# Side-chain swaps in a minibinder for an NTF2 fold immunity protein

The target is an NTF2 fold immunity protein domain-containing protein from Bacteroidales.

Target sequence: METELKETIQNLLLQFMQNMHEWEVMCNDIAKQSKLSFEEQFNKQKELVSKIFLTYCTSRERKYGRPTTISYGNEGSYEYDVNEEKITDIVEEGKNRIAVHTYREVPLRQKKQYIFLYSKGKWLLDSKKRYSVLKQKWLSDSL

Starting minibinder sequence: SEKELEEEAVEIVEEVKEEVEKKGKTRQKVYKAAKKHVKEDGGPYMKDILASEKGLKKIVMAVAKAFEKHPDNPNKMAKDLQKDLIKLKQ

In silico complex, binder last:
């Protein structure tokens, strides 16, 4: 894999993860605004995460998970944290497909894969996988 | 070990979360999904607890409690479940 491509993919993932982290922080702040109804909080949180997906992700329909549904962590357990989740490998799985492997020790020991697809002149994040130690295989996860 | 229990807790939380995202997040559906996945996807430690009297009910209640306490935070659900499984194993 060319060094420039490797750096591009690393930067895309880190930018996505940082944006998602900031979105999780904003979700917690929105949830504290007692003047907003649950529906207003949900719509605002969904609008914000949808912009992130438009920027970084493939446009395919995601019937389940973000951005269609809302799920976020809080202090000590954010789902995305660039200081905790480290890239461990970047693997070409085909001409237009790259898998980025990550490992995270805190709050839970987790291995993930982030799948990037090349389409119309750009690399976009398509999906995430989690490793199940019990089943000894990679399973679908949501972004 | 604590690490192995963590892995089992993560697996059950993720399976239940995936199912309730598809079928709805009502309390009854969380209980039903928990019962299903504890039986089908439980590891060695959960299986040991299942062999005890009311073991299934105890684990299912622990899963439901974790989901109720942390409705959108799977990492905290899994940590809470892990702690409860340690207590149930003792």
């Amino acid at each position: 894999m060319e060094t420039e491509l490797k750096e591009t993919i690393q930067n895309l993932l880190l930018q996505f993860m940082q944006n998602m982290h900031e979105w999780e922080v904003m979700c917690n702040d929105i949830a504290k605004q007692s003047k907003l109804s649950f529906e207003e909080q949900f719509n605002k949180q969904k609008e914000l995460v949808s912009k992130i997906f438009l920027t970084y992700c493939t446009s395919r329909e995601r019937k389940y998970g973000r951005p269609t549904t809302i799920s976020y962590g809080n202090e000590g357990s954010y789902e995305y944290d660039v200081n905790e989740e480290k890239i461990t490998d970047i693997v070409e799985e085909g001409k237009n497909r790259i898998a980025v492997h990550t490992y995270r020790e805190v709050p839970l020991r987790q291995k993930k894969q982030y799948i990037f697809l090349y389409s119309k002149g750009k690399w976009l994040l398509d999906s995430k996988k989690r490793y199940s130690v019990l089943k000894q295989k990679w399973l679908s996860d949501s972004l | 070990s604590e690490k192995e229990l963590e892995e089992e807790a993560v697996e059950i939380v993720e399976e239940v979360k995936e199912e309730v995202e598809k079928k709805g997040k009502t309390r009854q559906k969380v209980y039903k999904a928990a019962k299903k996945h504890v039986k089908e996807d439980g590891g060695p430690y959960m299986k040991d607890i299942l062999a005890s009297e009311k073991g299934l009910k105890k684990i299912v209640m622990a899963v439901a409690k974790a989901f109720e306490k942390h409705p959108d935070n799977p990492n905290k659900m899994a940590k809470d479940l892990q702690k409860d499984l340690i207590k149930l194993k003792q």

All structures and binding effects here are computed predictions, not laboratory measurements.

1. The starting design is the first baseline, and the first swap is N75L, in binder helix 4. N75 hydrogen-bonds to the backbone of target S77 and rests against target P107 and L108. The change is predicted to hurt binding severely, so the baseline stands. The mutant cannot be placed reliably on the target. Leucine is close to asparagine in size but has no polar group, which suggests that the hydrogen bond matters.

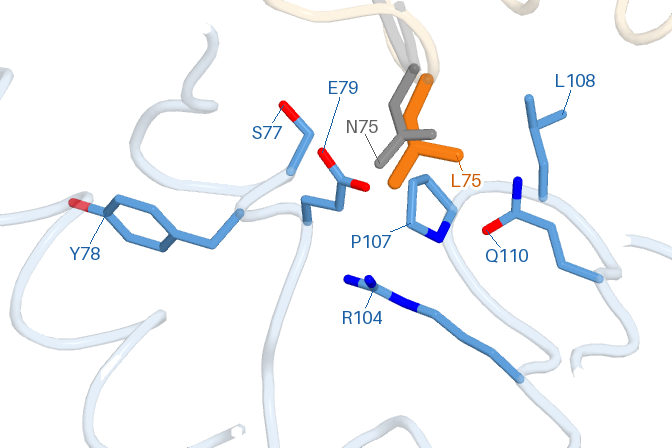
N75L beside target S77, P107 and L108, with the old side chain in gray, the new one in orange and target residues in blue. Throughout, dashed lines are the polar contacts of just the one model drawn; the text goes by what most predictions agree on, which may be fewer bonds.

2. N75S replaces the same asparagine, with its contacts to target S77, P107 and L108, by a smaller polar residue. The substitution reduces predicted affinity, and N75 stays. Again no dependable bound structure emerges. Serine can form hydrogen bonds, but it may be too short to reach the target backbone and fill the space.

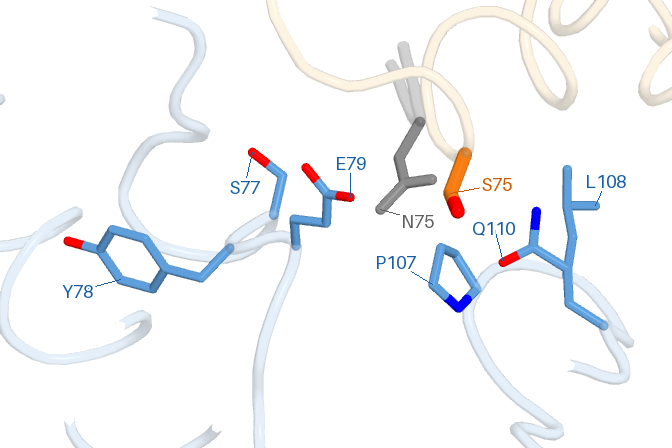
N75S near target S77, P107, L108 and Q110.

3. D72F lies in the binder loop before helix 4, where the backbone of D72 hydrogen-bonds to target S71 and to the backbone of target Y72. The mutant is expected to bind more avidly than the baseline, and takes its place. F72 keeps both backbone bonds and also lies against target Y72. The gain probably comes from a side chain that can cover part of the tyrosine, as the short, charged aspartate does not.

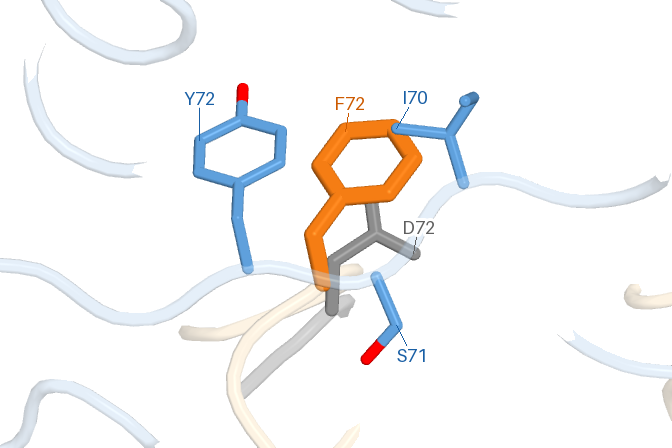
D72F alongside target I70, S71 and Y72.

4. E7D shortens an acidic side chain in binder helix 1 that touches target V133. The change is predicted to help binding and is carried forward. D7 still touches V133 and adds a salt bridge to target R109. Elsewhere, the backbone of binder K3 gains a hydrogen bond to R109, and binder N75 gains one to target Q110. In this setting, the shorter chain may hold its carboxylate in a better position for the arginine.

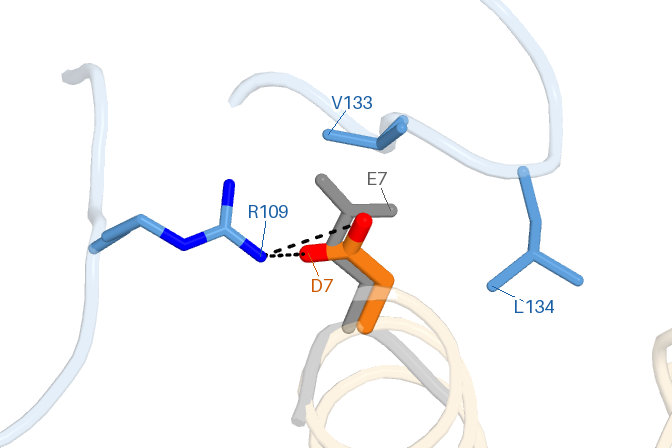
E7D with target R109, V133 and L134.

5. K22W puts a large aromatic ring farther along binder helix 1, where the lysine leans on target Y64. The substitution sharply reduces predicted affinity, and K22 is retained. W22 also leans on Y64, so the contacts do not explain the loss. One possibility is that a bulky, rigid ring is harder to accommodate here than a flexible, charged chain.

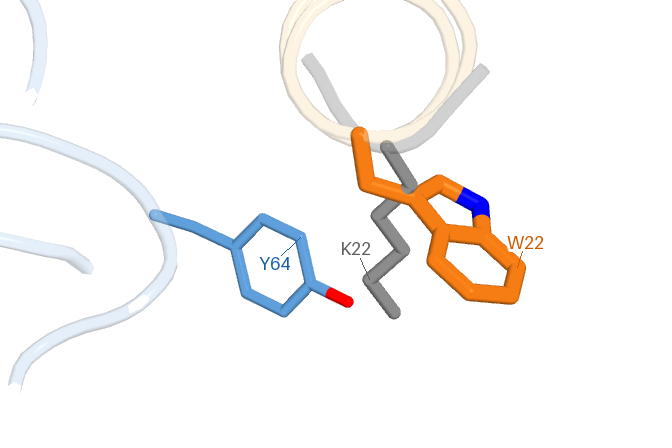
K22W next to target Y64.

6. N75Q lengthens the binder's amide side chain by one carbon. In the baseline, N75 hydrogen-bonds to target Q110 and the target S77 backbone, and touches target P107 and L108. The mutant is expected to bind far less avidly than the baseline and is set aside. Q75 keeps the other contacts but loses the bond to S77, while binder F72 loses its backbone bond to target S71. Together with leucine and serine, glutamine suggests that this site needs an amide at just the reach of asparagine.

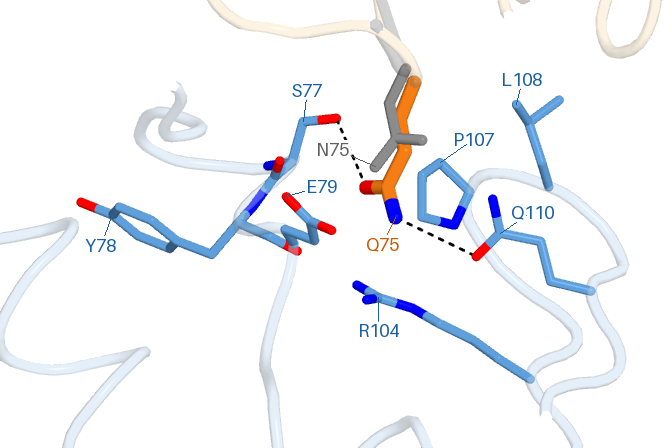
N75Q among target S77, P107, L108 and Q110.

7. A78G removes a methyl group in binder helix 4 that sits against target L108. The change is predicted to hurt binding badly, so A78 stays. The mutant's placement is too uncertain for its contacts to be read. Besides offering less nonpolar surface, glycine makes the backbone more flexible, and it may loosen the helix that presents binder N75.

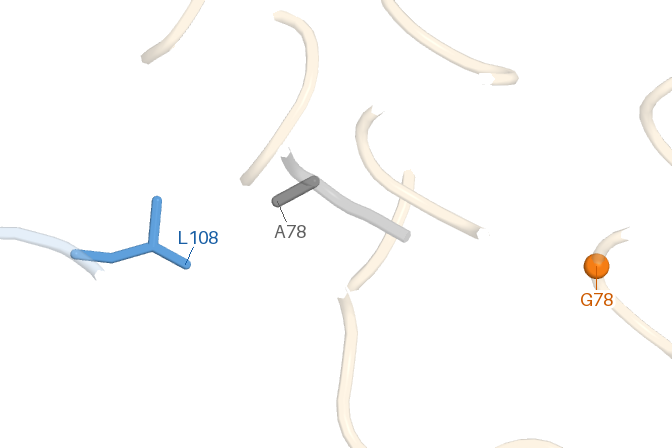
A78G near target L108, with the mutant superimposed on the earlier design's pose.

8. E8L replaces a glutamate in binder helix 1 that contacts target L134. The substitution enhances predicted affinity and joins the baseline. L8 itself only grazes L134, but binder Y45 now settles against that residue, while binder D41 loses its salt bridge to target K135. The benefit may be indirect, since removing a charge beside the target's leucine could let neighboring nonpolar groups close around it.

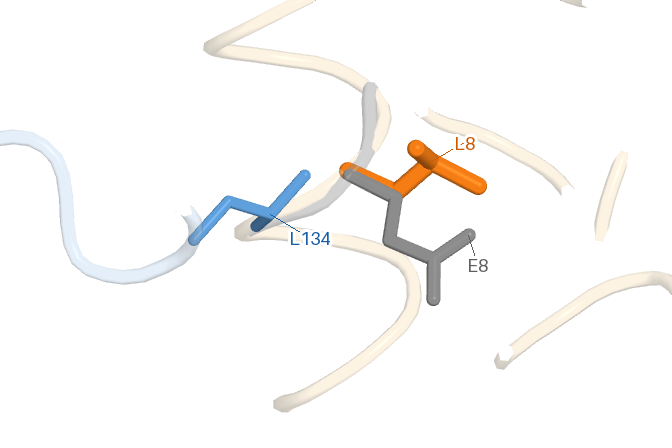
E8L beside target L134.

9. E15Q and K79L are made together. In binder helix 1, E15 forms a salt bridge with target K135, and in helix 4, K79 lies against target L108. The double mutant is expected to bind more avidly than the baseline, and both swaps are kept. Q15 only brushes target R130, K135 and L139, and L79 maintains the L108 contact. Binder E11 now touches K135 and binder D41 regains its salt bridge to it, while binder A78 loses contact with L108. Leucine plausibly suits a nonpolar partner better than lysine does, and glutamine may ease the crowding of acids around K135, but neither swap can be credited alone.

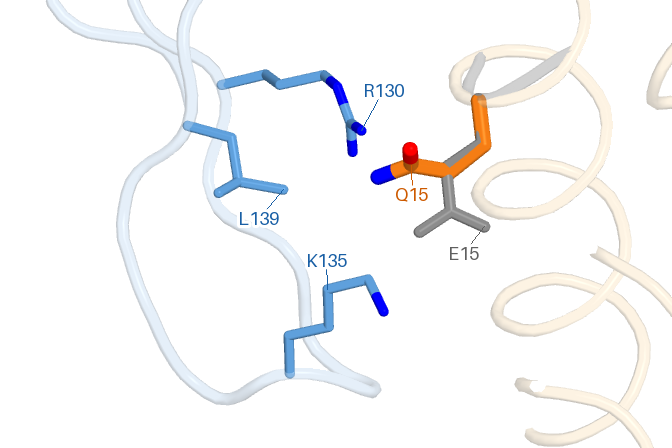
E15Q with target R130, K135 and L139.

10. N73D and P74L alter the junction between the binder's loop and helix 4. N73 touches target G73 and hydrogen-bonds to target S77, while P74 makes only glancing contact with target S71. The combined change is predicted to be roughly neutral for binding, and neither swap is kept. D73 preserves both contacts and adds a hydrogen bond to the backbone of target N74. L74 has no lasting partner on the target, and binder L8 gains firmer contact with target L134. The added contacts apparently bring little net benefit.

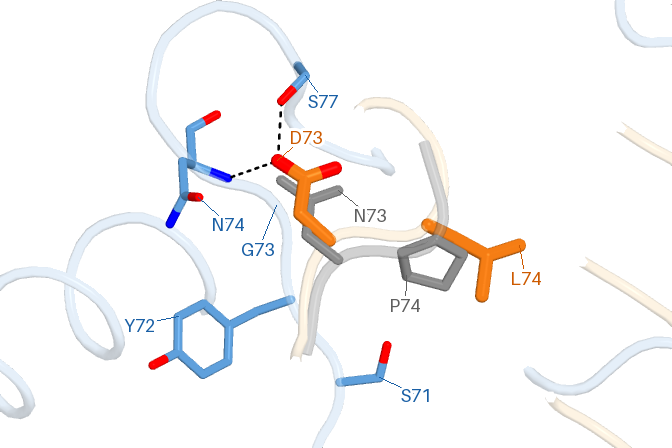
N73D and P74L near target S71, G73, N74 and S77.

11. E11W replaces a glutamate in binder helix 1 that forms a salt bridge with target R130, hydrogen-bonds to target S132 and touches target L134 and K135. The substitution reduces predicted affinity, so E11 remains. W11 spreads over target S132, L134, K135 and L139 but makes neither polar interaction, and binder D41 loses a contact with L134. Broader packing seems a poor exchange for a carboxylate that satisfies both an arginine and a serine.

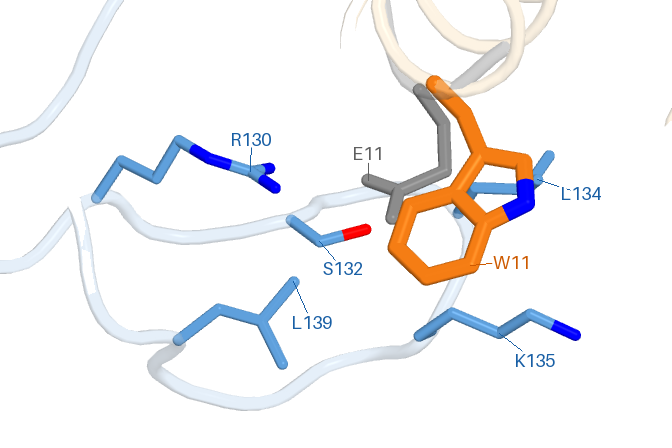
E11W among target R130, S132, L134, K135 and L139.

12. D41K reverses a charge in binder helix 2, and F72D restores the original loop residue. D41 touches target L134 and pairs with target K135, while F72 lies against target Y72. The mutant is expected to bind less avidly than the baseline and is dropped. K41 puts a positive charge near K135, which binder E11 no longer touches. D72 keeps the backbone bonds but rests on target S71 instead of Y72. Charge repulsion and the lost tyrosine packing may both contribute.

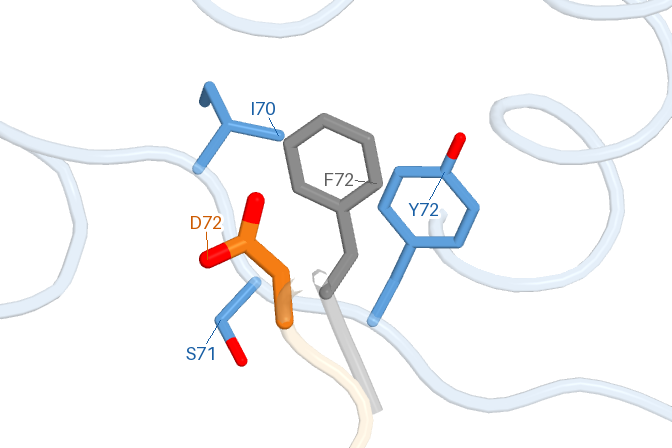
F72D alongside target I70, S71 and Y72.

13. K17L and N73L add leucines to binder helix 1 and the loop. K17 has no consistent contact with the target, whereas N73 touches target G73 and hydrogen-bonds to target S77. The combined change is predicted to hurt binding greatly, and the baseline is unchanged. No trustworthy bound arrangement is found. The side chain of L73 cannot bond to S77, a plausible cause, but an effect of K17L on the binder's own fold cannot be excluded.

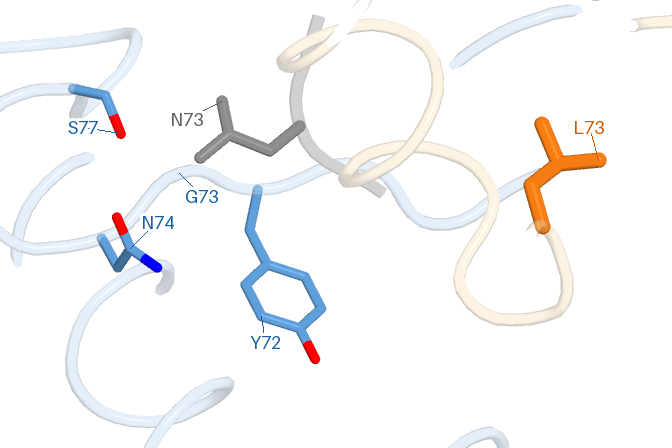
N73L near target G73, N74 and S77, with the mutant overlaid on the earlier design's pose.

14. D7E is paired with F72K. Binder D7 forms a salt bridge with target R109 and touches target V133, while binder F72 covers target Y72 and bonds through its backbone to target S71 and Y72. Together the substitutions are about neutral for predicted affinity, and neither is adopted. E7 keeps only V133, and the bonds from binder K3 to R109 and binder N75 to target Q110 disappear. K72 loses the S71 bond but keeps both interactions with Y72, and binder L8 closes on target L134. Lysine's long chain may stand in for the ring, though the contacts do not show why the lost bonds cost so little.

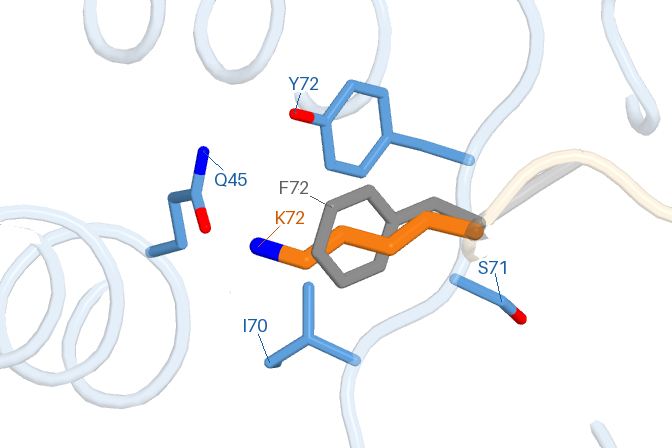
F72K with target Q45, I70, S71 and Y72.

15. E14K reverses a charge in binder helix 1, where E14 lies against target R130 and near the negative charge of target D141. The mutant is expected to bind much as the baseline does, so E14 stays. K14 still touches R130 and forms a salt bridge with D141, but it also approaches target K112. On this patch of mixed charge, the swap probably trades one repulsion for another.

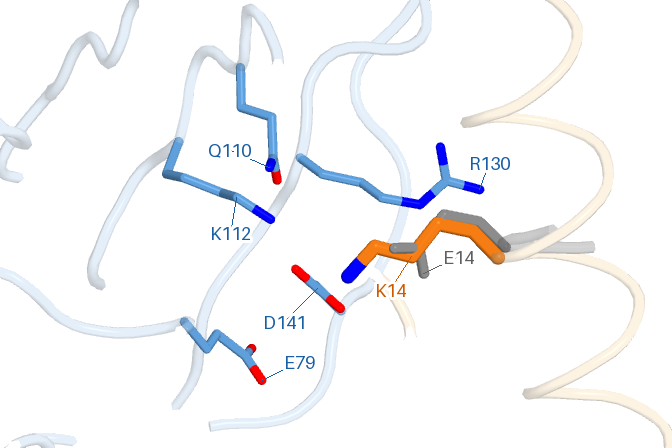
E14K among target K112, R130 and D141.

16. L79F enlarges the binder helix 4 side chain that rests on target L108. The change is predicted to hurt binding, and L79 is retained. F79 merely skims target P107 and L108. The flat, rigid ring apparently fits against the target's leucine less snugly than a branched aliphatic chain, so shape seems to count as well as hydrophobicity.

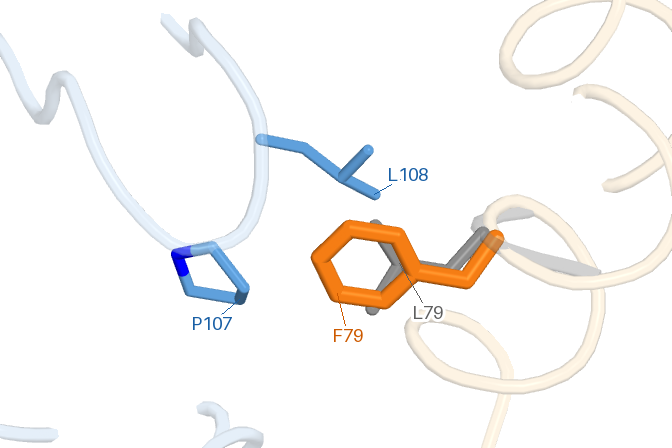
L79F beside target P107 and L108.

17. N73D is now made alone, at the binder loop residue that touches target G73 and hydrogen-bonds to target S77. The substitution is essentially neutral with respect to predicted affinity and is not carried forward. D73 again keeps both contacts and adds a bond to the backbone of target N74. The cost of taking a charged group partly out of water may offset that bond. The similar outcome in mutant 10 suggests that P74L has little effect there.

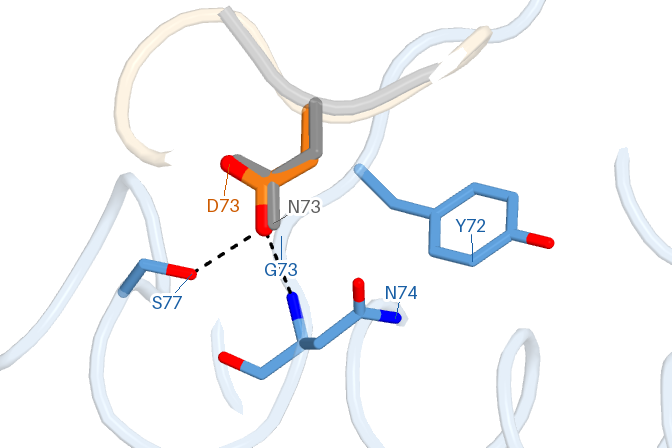
N73D near target Y72, G73, N74 and S77.

18. D41E lengthens the acid in binder helix 2 that touches target L134 and forms a salt bridge with target K135. The mutant is expected to bind about as avidly as the baseline, which stays in place. E41 keeps the salt bridge and gives up the L134 contact. Set beside the lysine in mutant 12, this hints that charge matters more than length here.

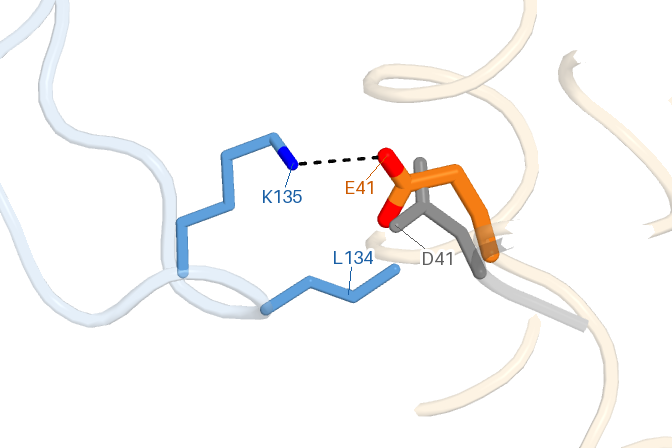
D41E with target L134 and K135.

19. F72Q puts a polar side chain in the binder loop, where F72 covers target Y72 and makes backbone bonds to target S71 and Y72. The change is predicted to be about neutral for binding, and F72 remains. Q72 preserves all these contacts and adds a hydrogen bond to Y72. Phenylalanine, lysine and glutamine all lie against the tyrosine while aspartate does not, so reach seems more important than aromatic character.

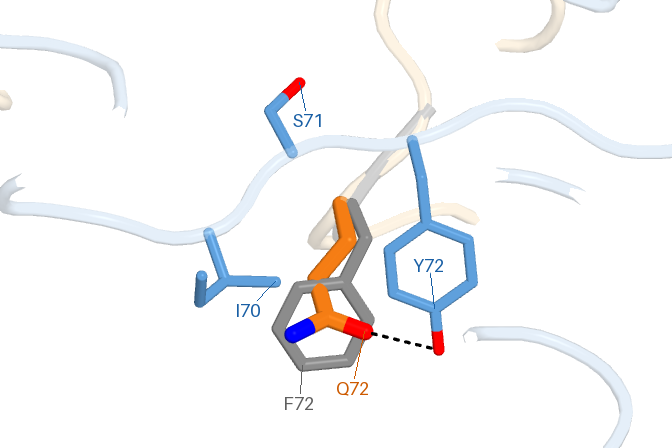
F72Q alongside target I70, S71 and Y72.

The best design overall is mutant 9, which carries E7D, E8L, E15Q, D72F and K79L. It is predicted to bind far better than the starting design, and its interface is modelled with confidence.

Final sequence: SEKELEDLAVEIVEQVKEEVEKKGKTRQKVYKAAKKHVKEDGGPYMKDILASEKGLKKIVMAVAKAFEKHPFNPNKMALDLQKDLIKLKQ

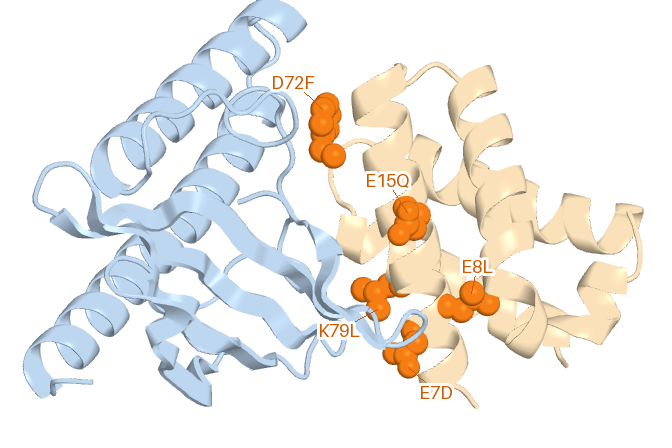
The whole final complex, with the target in pale blue, the binder in pale orange and the side chains that differ from the start as orange spheres.

In the binder's loop and helix 4, the predictions favor precisely placed hydrogen bonds flanked by compact packing. Position 75 calls for asparagine, which reaches both the backbone of target S77 and target Q110. Position 73 accepts asparagine or aspartate to bond with S77, and position 72 prefers a side chain long enough to lie against target Y72, such as phenylalanine or glutamine. Alanine suits position 78, and leucine at 79 fits against target L108.

Along binder helices 1 and 2, the predictions favor acids facing the target's basic residues: E11 for target R130, aspartate or glutamate at 41 for target K135, and D7 for target R109, although the advantage of D7 may depend on context. They also favor leucine at 8, near target L134, and lysine over tryptophan at 22. Position 14 tolerates either charge, and Q15 is supported only in company with L79. Binder K3, E6 and V10 contact the target's L108 and R109 loop, but their preferences are untested.

The predictions argue against replacing binder N75, placing glycine at 78, or putting large aromatic rings at 11, 22 or 79. Leucine at 73 and lysine at 41 also look unfavorable, though each is seen only alongside another swap.